# Side-chain recognition between a minibinder and a gluconate operon repressor

The target is the gluconate operon transcriptional repressor from Priestia: MSGELKKGTILSENQLSAEFGMSRSPIREALRILSNEGLIDLQRMGAVVIGLTARDLYELYDVRLLLEHFVLERLSEVNHDSLIKKLEQSIDQMNMAAKYDDYVEFAYQDLRFHELVIIEADHKRILKLWESIREIILAALLITTEKRFRDDKKAVMPLIEQHHEMIKALKSQNIERIQDEVKRHFEDTRNTITASLLNEA

The starting binder has 86 residues: NAKVEQAAKNRRDKLESILANSDDLSDEDVMKKGVAAFYKFIKDMAEAQPNDGLTPEEKFKENDLMLTVFLIAWREKLRAKRAAQQ

The predicted pose of the binder on its target:
């Protein structure tokens, strides 16, 4: 629990301003956005933490799985050659990031891989739902990726290989193979994030 | 509390430098530079002062909410800069 704020903790705008090197205005806006998502409660003296426990992240990854599974199922019905090229480019950038120990770039390309899939479905309601959790997912990816690069670099290449397997599944246009690969990918990711955030350093 | 104010000023100067040099960069590139700068600040702090079971870096990096607030706040700051340029 050491890397997790307890429910009820008060976040001071002044402390956040000093730690982030930003004025209070963008911080206040970020807190308002998170309040709209039900993760904090804005009060006169600060923001009260409601969520972002390991359980909240687990539940958010359940939502992510539902969205991506639905989208990937729809995409398996038609040929998406341009999407495949964009996904391959994202993997190329992940490989480059790994070579240069650029965990920030790696996390962003990991997110981009999944976001490209969401965008390709051209489903406005799903895109809006994805956008509501996007930064929360990105933060989790940044934390786990930095930890993996620092403490377990050997685990980076298997992660890249999982993304290759997802592309192979999409190219097969075999819905059962796509479903199995999506499930495997998300189970591995969820387990990694849970382990990282339960202060098992 | 002069040390806290100086550290905040140093971080602000770094982030403002990123913004000042952002005109030819995509929004995503600017976002990544801000995140990288923030991680460097945390790492530098952790190397300078390890004194309680967990480093400041460990506490911060394991706090997903704090990074989420930073990501959104940095994006809002970039959005404001882009809007002022129109």
């Amino acid at each position: 629990m050491s890397g997790e704020l307890k429910k009820g903790t008060i976040l001071s705008e002044n402390q956040l301003s000093a730690e982030f090197g930003m004025s209070r205005s963008p911080i206040r806006e970020a807190l308002r956005i998170l309040s709209n998502e039900g993760l904090i409660d804005l009060q006169r003296m600060g923001a009260v933490v409601i969520g972002l426990t390991a359980r909240d992240l687990y539940e958010l990854y359940d939502v992510r799985l539902l969205l991506e599974h639905f989208v990937l199922e729809r995409l398996s019905e038609v040929n998406h050659d341009s999407l495949i090229k964009k996904l391959e480019q994202s993997i190329d950038q992940m490989n480059m990031a790994a070579k240069y120990d650029d965990y920030v770039e790696f996390a962003y390309q990991d997110l981009r891989f999944h976001e490209l899939v969401i965008i390709e479905a051209d489903h406005k309601r799903i895109l809006k739902l994805w956008e509501s959790i996007r930064e929360i997912i990105l933060a989790a990816l940044l934390i786990t990726t930095e930890k993996r690069f620092r403490d377990d670099k050997k685990a980076v290449m298997p992660l890249i290989e999982q993304h290759h397997e997802m592309i192979k599944a999409l190219k097969s246009q075999n819905i059962e193979r796509i479903q199995d690969e999506v499930k495997r990918h998300f189970e591995d990711t969820r387990n990694t994030i849970t382990a990282s955030l339960l202060n098992e350093a | 509390n002069a040390k806290v104010e100086q550290a905040a000023k140093n971080r602000r100067d770094k982030l403002e430098s990123i913004l000042a040099n952002s005109d030819d960069l995509s929004d995503e590139d600017v976002m990544k530079k801000g995140v990288a700068a923030f991680y460097k600040f945390i790492k530098d702090m952790a190397e300078a002062q390890p004194n309680d079971g967990l480093t400041p870096e460990e506490k911060f990096k394991e706090n997903d909410l704090m990074l989420t607030v930073f990501l959104i706040a940095w994006r809002e700051k970039l959005r404001a800069k882009r809007a002022a340029q129109q």

The site spans two regions of the target chain. The N-terminal region presents F20, M22 and a largely nonpolar stretch from P26 to L34. The C-terminal region presents one helix bearing Y103, V104, E105 and Y108, and another bearing E135, L138, A139, L142 and I143. Binder helix 1 lies beside target A18 to M22, helix 2 crosses the surface around target V104, and helix 3 touches both regions.

The structures and the effect of every sequence change are computed predictions, not measurements. Each variant is built on and compared with the template, the best design up to that point.

## 1. A36->R

The predicted outcome of A36->R for engagement of the target is an improvement. Binder A36, on helix 2, has no stable partner. Arginine reaches far enough to form salt bridges with target D102 and E105 while resting against target V104. The gain probably comes from placing a long, positive side chain at an acidic patch that alanine cannot reach. R36 is carried forward.

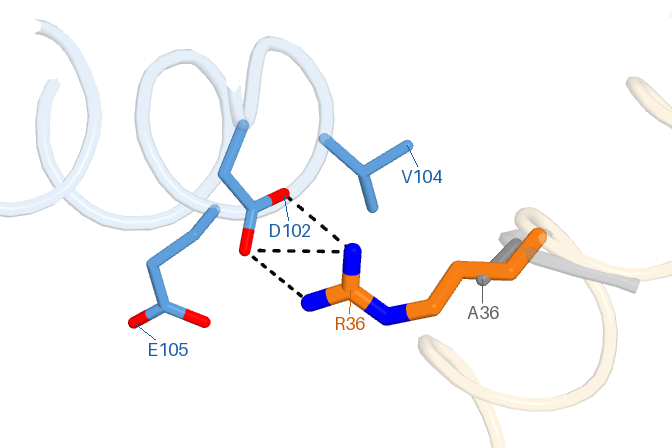
A36->R beside target D102, V104 and E105, with the old side chain in gray, the new one in orange and target residues in blue. Dashes in these pictures mark polar contacts in a single prediction; the discussion ignores those that don't recur across predictions.

## 2. V35->Y + E58->V + L67->V

The V35->Y + E58->V + L67->V variant is predicted to bind far less strongly than the template. On helix 2, tyrosine meets target V104 and L142 just as valine does, adding bulk without new partners. On helix 3, position 58 gives up a glancing contact with target L5, and the shortened side chain at 67 no longer reaches target L142 and I143. Lost nonpolar packing and crowding are both plausible causes, but the three effects cannot be separated. The template is retained.

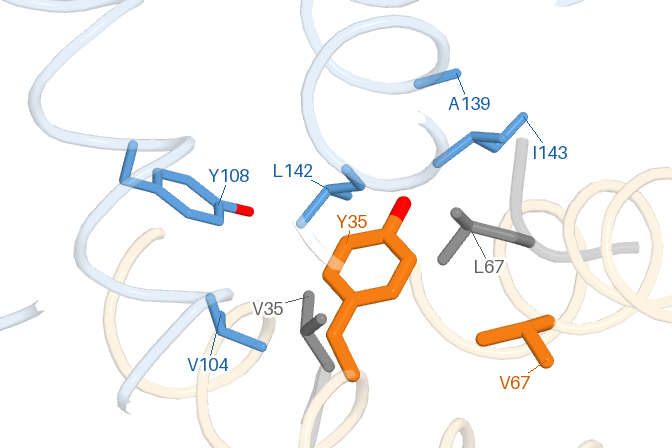
V35->Y and L67->V with target V104, Y108, A139, L142 and I143.

## 3. R11->F

With R11->F on the binder, predicted binding goes up relative to the template. The arginine on helix 1 donates a hydrogen bond to the backbone of target E19, whereas phenylalanine lies against target F20. Neighbouring binder R12 also gains contact with that ring and a hydrogen bond to the backbone of target A18, although binder F38 loses its contact with the ring. Aromatic packing appears to suit position 11, with its neighbour supplying the polar interaction. F11 joins the template.

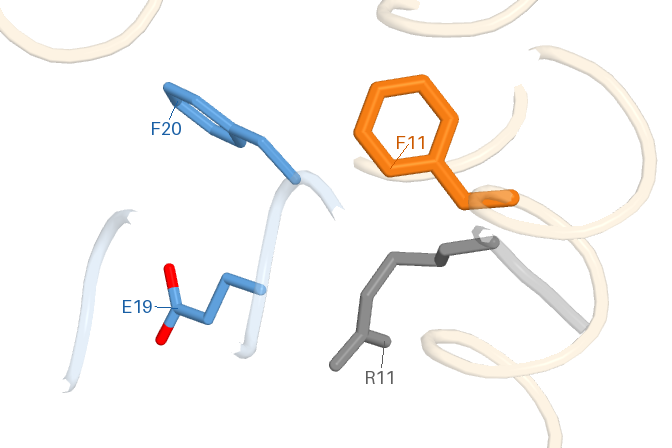
R11->F next to target E19 and F20.

## 4. K61->N

Here is what K61->N does to this binder: it leaves predicted affinity about unchanged. The lysine on helix 3 lies along target L197 and E200, near the end of the chain. The shorter asparagine only grazes target L52 and L197, while binder P56 picks up contact with target E200. The lysine's contacts seem either minor or easily replaced. The mutation is not kept.

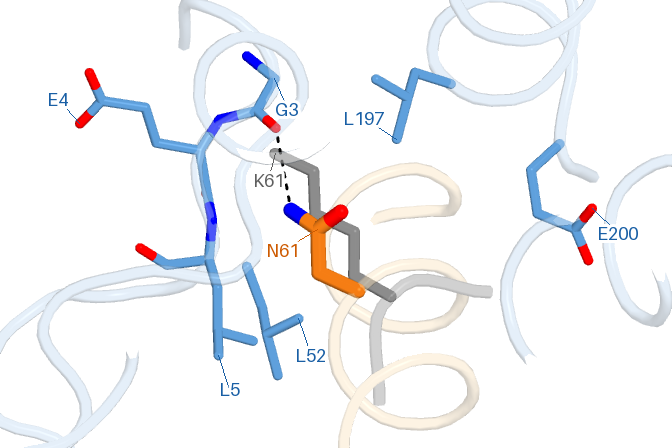
K61->N among target residues including L5, L52, L197 and E200.

## 5. E62->K

Our calculations indicate that E62->K is roughly neutral toward complex formation. Binder E62, on helix 3, makes no lasting contact, and lysine there reaches target L5. That a full charge reversal matters so little suggests there is no strong electrostatic preference here. The template keeps E62.

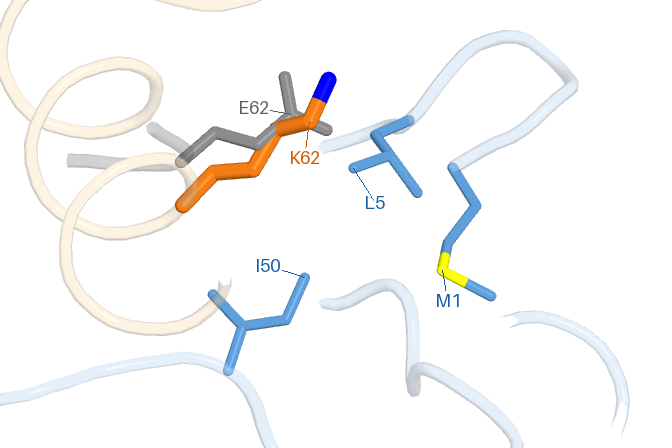
E62->K with target M1, L5 and I50.

## 6. V35->T

When V35->T is introduced, the modelled complex is about as tight as before. Threonine has nearly the shape of valine and preserves the helix 2 contacts with target V104 and L142. It also touches target Y108 and hydrogen-bonds to it, while binder Y39 loses a hydrogen bond to the backbone of target L142. The new bond may only repay that loss and the cost of taking a hydroxyl out of water. V35 stays.

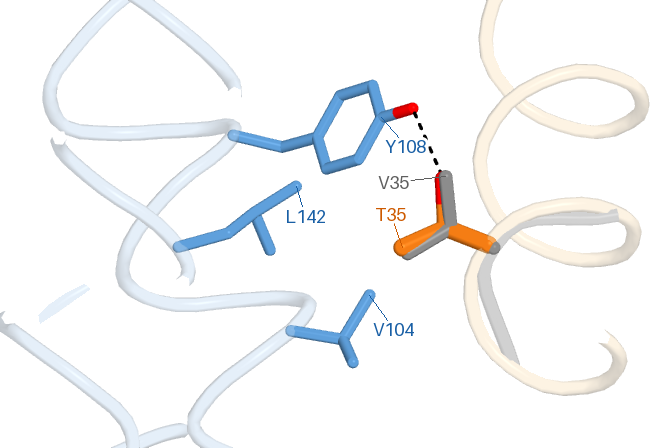
V35->T with target V104, Y108 and L142.

## 7. K32->E

The predicted outcome of K32->E for engagement of the target is a large loss. Binder K32, on helix 2, lays its aliphatic stem against target V104 and Y108 and forms a salt bridge with target E105. The variant cannot be placed reliably on the target, so its contacts are unknown. A likely explanation is that glutamate turns attraction into repulsion at the acidic patch that binder R36 also engages. The template keeps K32.

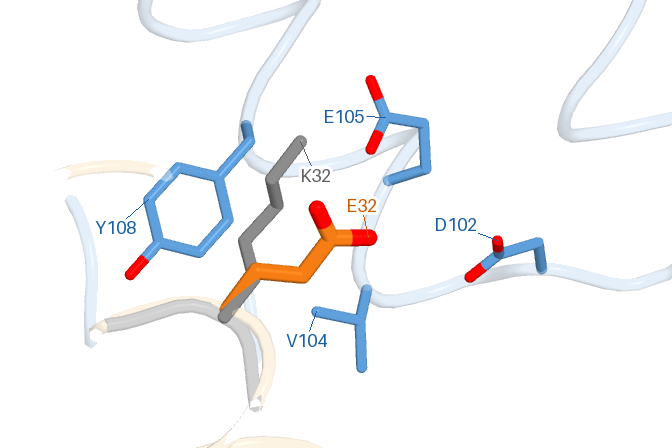
K32->E, laid onto the template's pose, with target D102, V104, E105 and Y108.

## 8. K61->T

It seems from the prediction that the K61->T variant binds about as strongly as the template. Threonine exchanges the lysine's contacts with target L197 and E200 for one with target L52. Together with the asparagine variant, this suggests that position 61 needs neither length nor positive charge. The template is unchanged.

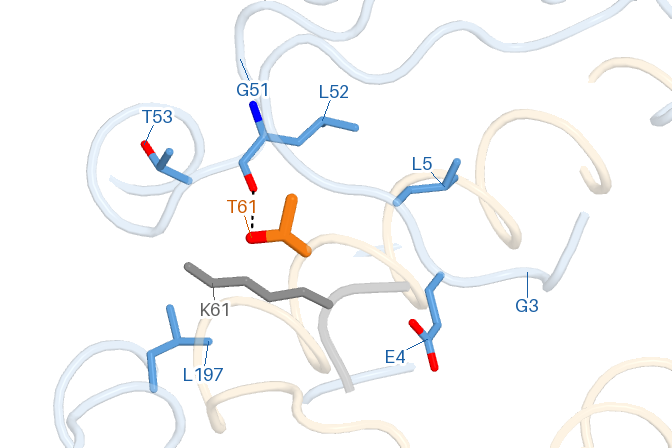
K61->T among target residues including G51, L52, T53 and L197.

## 9. E57->N

With E57->N on the binder, computed binding is essentially flat against the template. The glutamate, early in helix 3, touches target N199 and E200, and asparagine keeps only the latter. Removing a negative charge beside a target glutamate brings no evident benefit, perhaps because the end of the target chain is mobile and well solvated. The mutation is set aside.

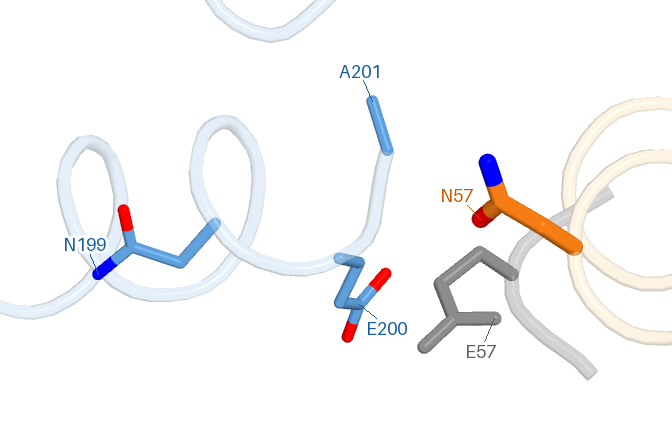
E57->N near target N199, E200 and A201.

## 10. E28->W

The effect of E28->W on this binder is to leave expected affinity about where it was. On helix 2, glutamate touches target Y108, and tryptophan covers both Y108 and R112 of the target. The backbone of binder M31 and K32 gains hydrogen bonds to target Y108, but binder Y39 loses its hydrogen bond to target L142 and its contact with target E146. Gains at one end of the helix may be offset further along it. E28 stays.

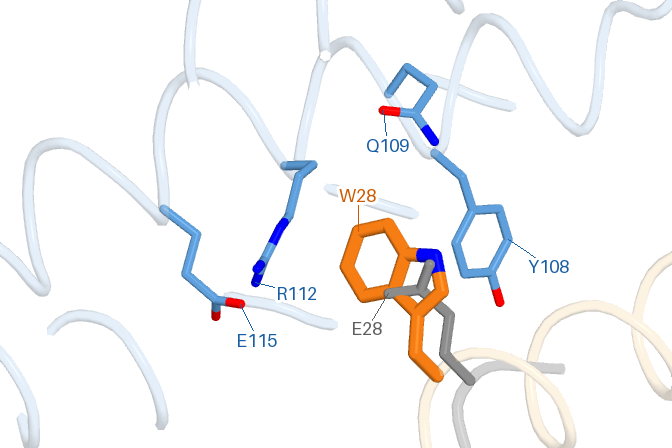
E28->W with target Y108, Q109, R112 and E115.

## 11. S17->D + F60->K + D64->Q

Our calculations indicate that S17->D + F60->K + D64->Q has little net effect on complex formation. Position 17, on helix 1, has no stable partner in either form. On helix 3, F60 lies against target I143, K147, S196 and L197, and lysine replaces that packing with a hydrogen bond to target N199. Glutamine at 64 touches target I143, as aspartate does. The phenyl ring appears dispensable, although compensation among the mutations is possible. The template remains as it is.

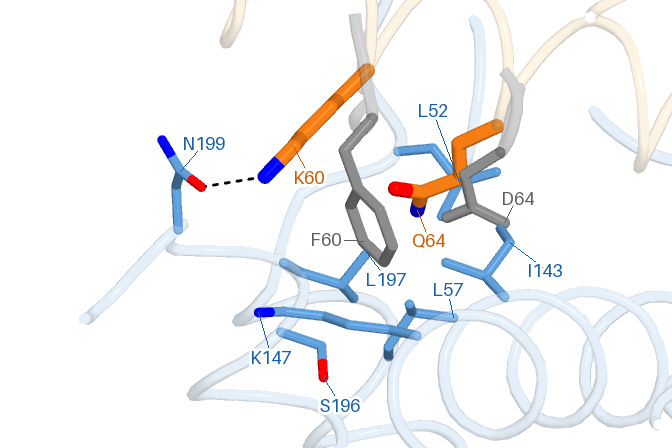
F60->K and D64->Q with target residues including I143, K147, S196, L197 and N199.

## 12. F70->Y

When F70->Y is introduced, the complex is predicted to be weaker. Either ring, projecting from helix 3, sits against target F20 and M22, so the direct contacts do not explain the loss. The added hydroxyl may be poorly accommodated in these nonpolar surroundings. Elsewhere, binder R12, L67 and T68 lose contact with target F20, A139 and I136, respectively, which suggests a small shift in fit. F70 is retained.

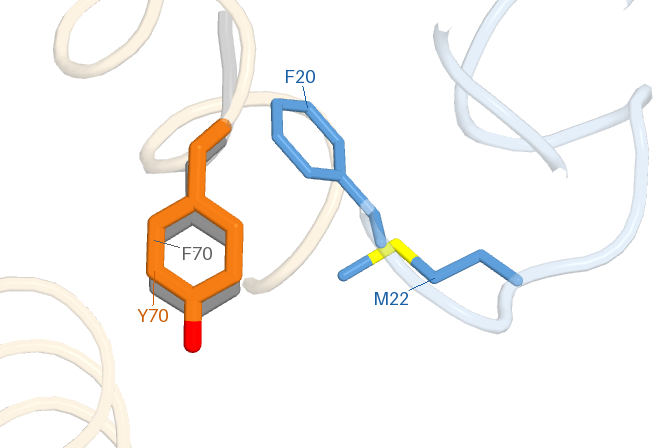
F70->Y against target F20 and M22.

## 13. F60->K + E62->K + L65->I

For engagement of the target, the computed outcome of F60->K + E62->K + L65->I is an improvement. All three positions lie on helix 3. Binder K60 gives up the phenylalanine's broad packing and only brushes target I143 and E200. Binder K62 reaches target L11, where glutamate has no partner. At 65, leucine touches target L11 and L52, whereas isoleucine settles among target L11, L39, I40, V49 and G51.

The β-branched side chain may fit this nonpolar patch better, and each lysine has already appeared in a neutral variant. However, L65->I is not tested alone, so the gain belongs to the combination. All three mutations enter the template.

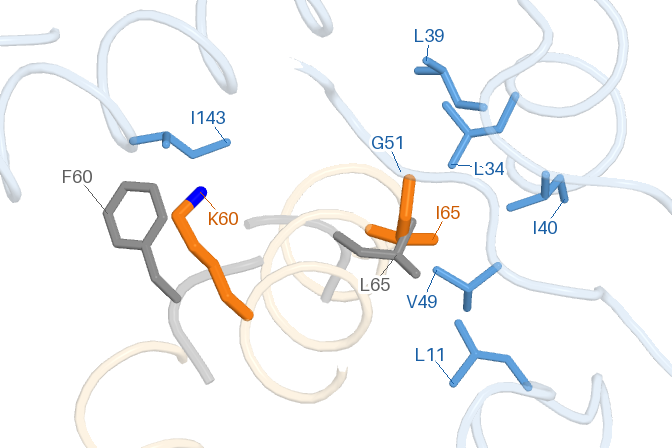
L65->I and F60->K with target L11, L34, L39, I40, V49, G51 and I143.

## 14. L54->H

The L54->H variant seems, as modelled, to bind about as strongly as the template. Position 54 lies in the binder loop before helix 3. Leucine touches target G8, and histidine touches the adjacent T9 instead. This light contact between loops probably places little demand on side-chain chemistry. L54 stays.

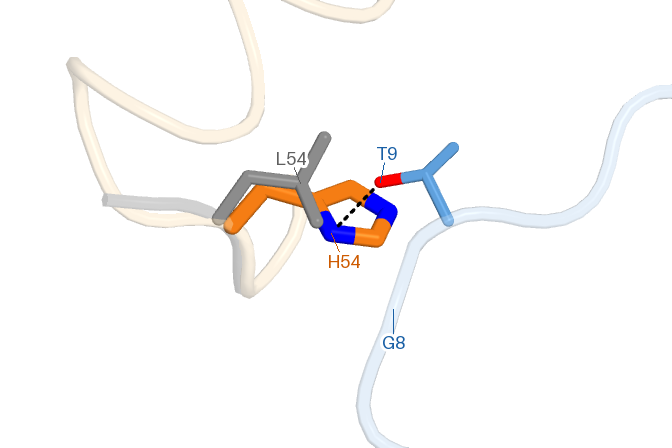
L54->H beside target G8 and T9.

## 15. L71->W

With L71->W on the binder, predicted binding is far down relative to the template. The leucine on helix 3 nestles among target L138, A139 and L142. Tryptophan keeps only L138 of these, extending to target Y108 and hydrogen-bonding to target E135. On helix 2, binder M31 and V35 lose contact with target Y108, and binder R36 loses its salt bridge with target E105. The indole appears too large for the leucine's place and seems to disturb the neighbouring helix. The template keeps L71.

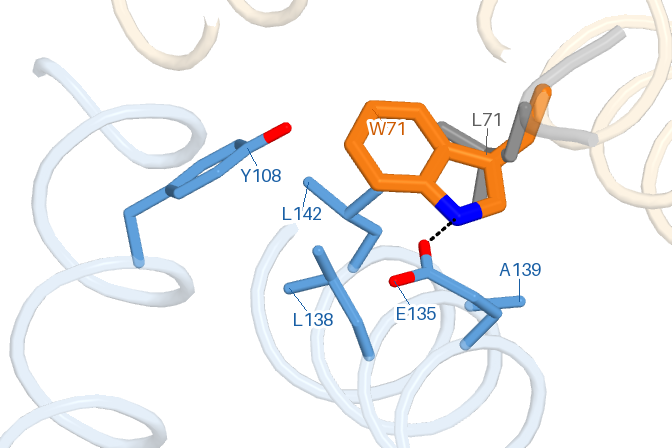
L71->W with target Y108, E135, L138, A139 and L142.

## 16. R12->Y + K60->W + M66->Y

Here is what R12->Y + K60->W + M66->Y does to this binder: it lowers predicted affinity. On helix 1, R12 hydrogen-bonds to the backbone of target A18 and lies along target E19, F20 and G21, while tyrosine retains only G21. On helix 3, tryptophan at 60 meets target K147 in place of the lysine's faint contacts. Tyrosine at 66 keeps the methionine's contacts with target L16 and F20, but trades target L11 for a hydrogen bond to target E19. Binder K62 also loses target L11. The lost backbone bond and packing may outweigh the new contacts, though no single mutation can be blamed. None is kept.

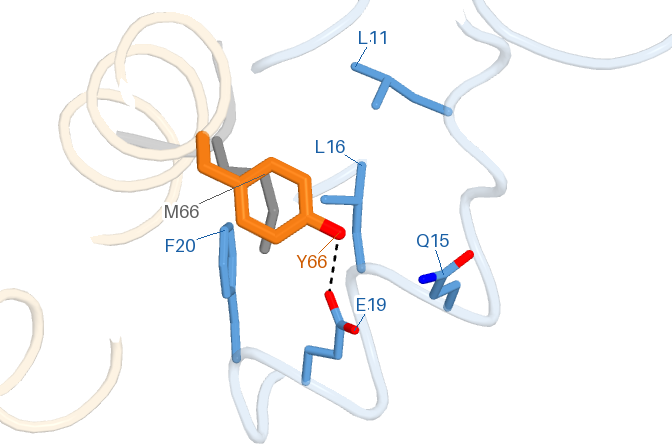
M66->Y with target L11, Q15, L16, E19 and F20.

## The resulting design

The best design is variant 13, which carries R11->F + A36->R + F60->K + E62->K + L65->I and is predicted to bind far better than the starting binder.

Its sequence is: NAKVEQAAKNFRDKLESILANSDDLSDEDVMKKGVRAFYKFIKDMAEAQPNDGLTPEEKKKKNDIMLTVFLIAWREKLRAKRAAQQ

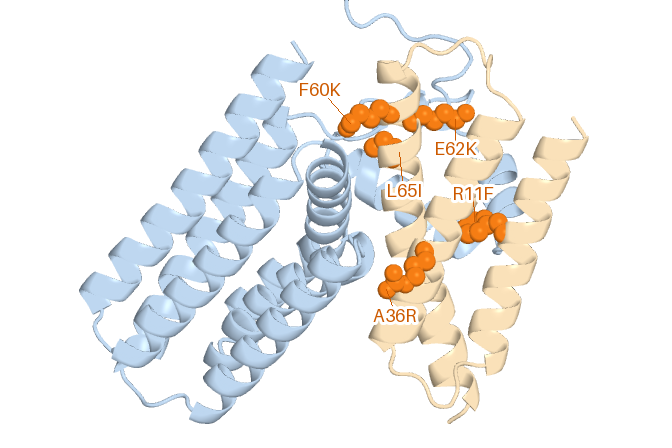
The whole final complex, with the target in pale blue, the binder in pale orange and the side chains that differ from the start as orange spheres.

## What this target wants from a binder

The predictions favor long, positive side chains at binder positions 32 and 36, facing the acidic patch of target D102 and E105. Around target F20 and M22, they favor phenylalanine at binder positions 11 and 70. The best design also keeps arginine at 12 and methionine at 66, though neither is tested alone.

Along helix 3, the favored nonpolar residues appear matched in size to their surroundings. Leucine at 71, against target L138, A139 and L142, has the most direct support. Leucine at 67 and isoleucine at 65, the latter accompanied by lysines at 60 and 62, are supported only by combined mutations. Binder positions 28, 54, 57 and 61 tolerate the substitutions tried, and 35 accepts either valine or threonine.

The predictions disfavor a negative charge at binder position 32, a bulky indole at 71 and a ring hydroxyl at 70. They also give little reason to add a hydrogen bond or a larger side chain when it costs existing packing or salt bridges.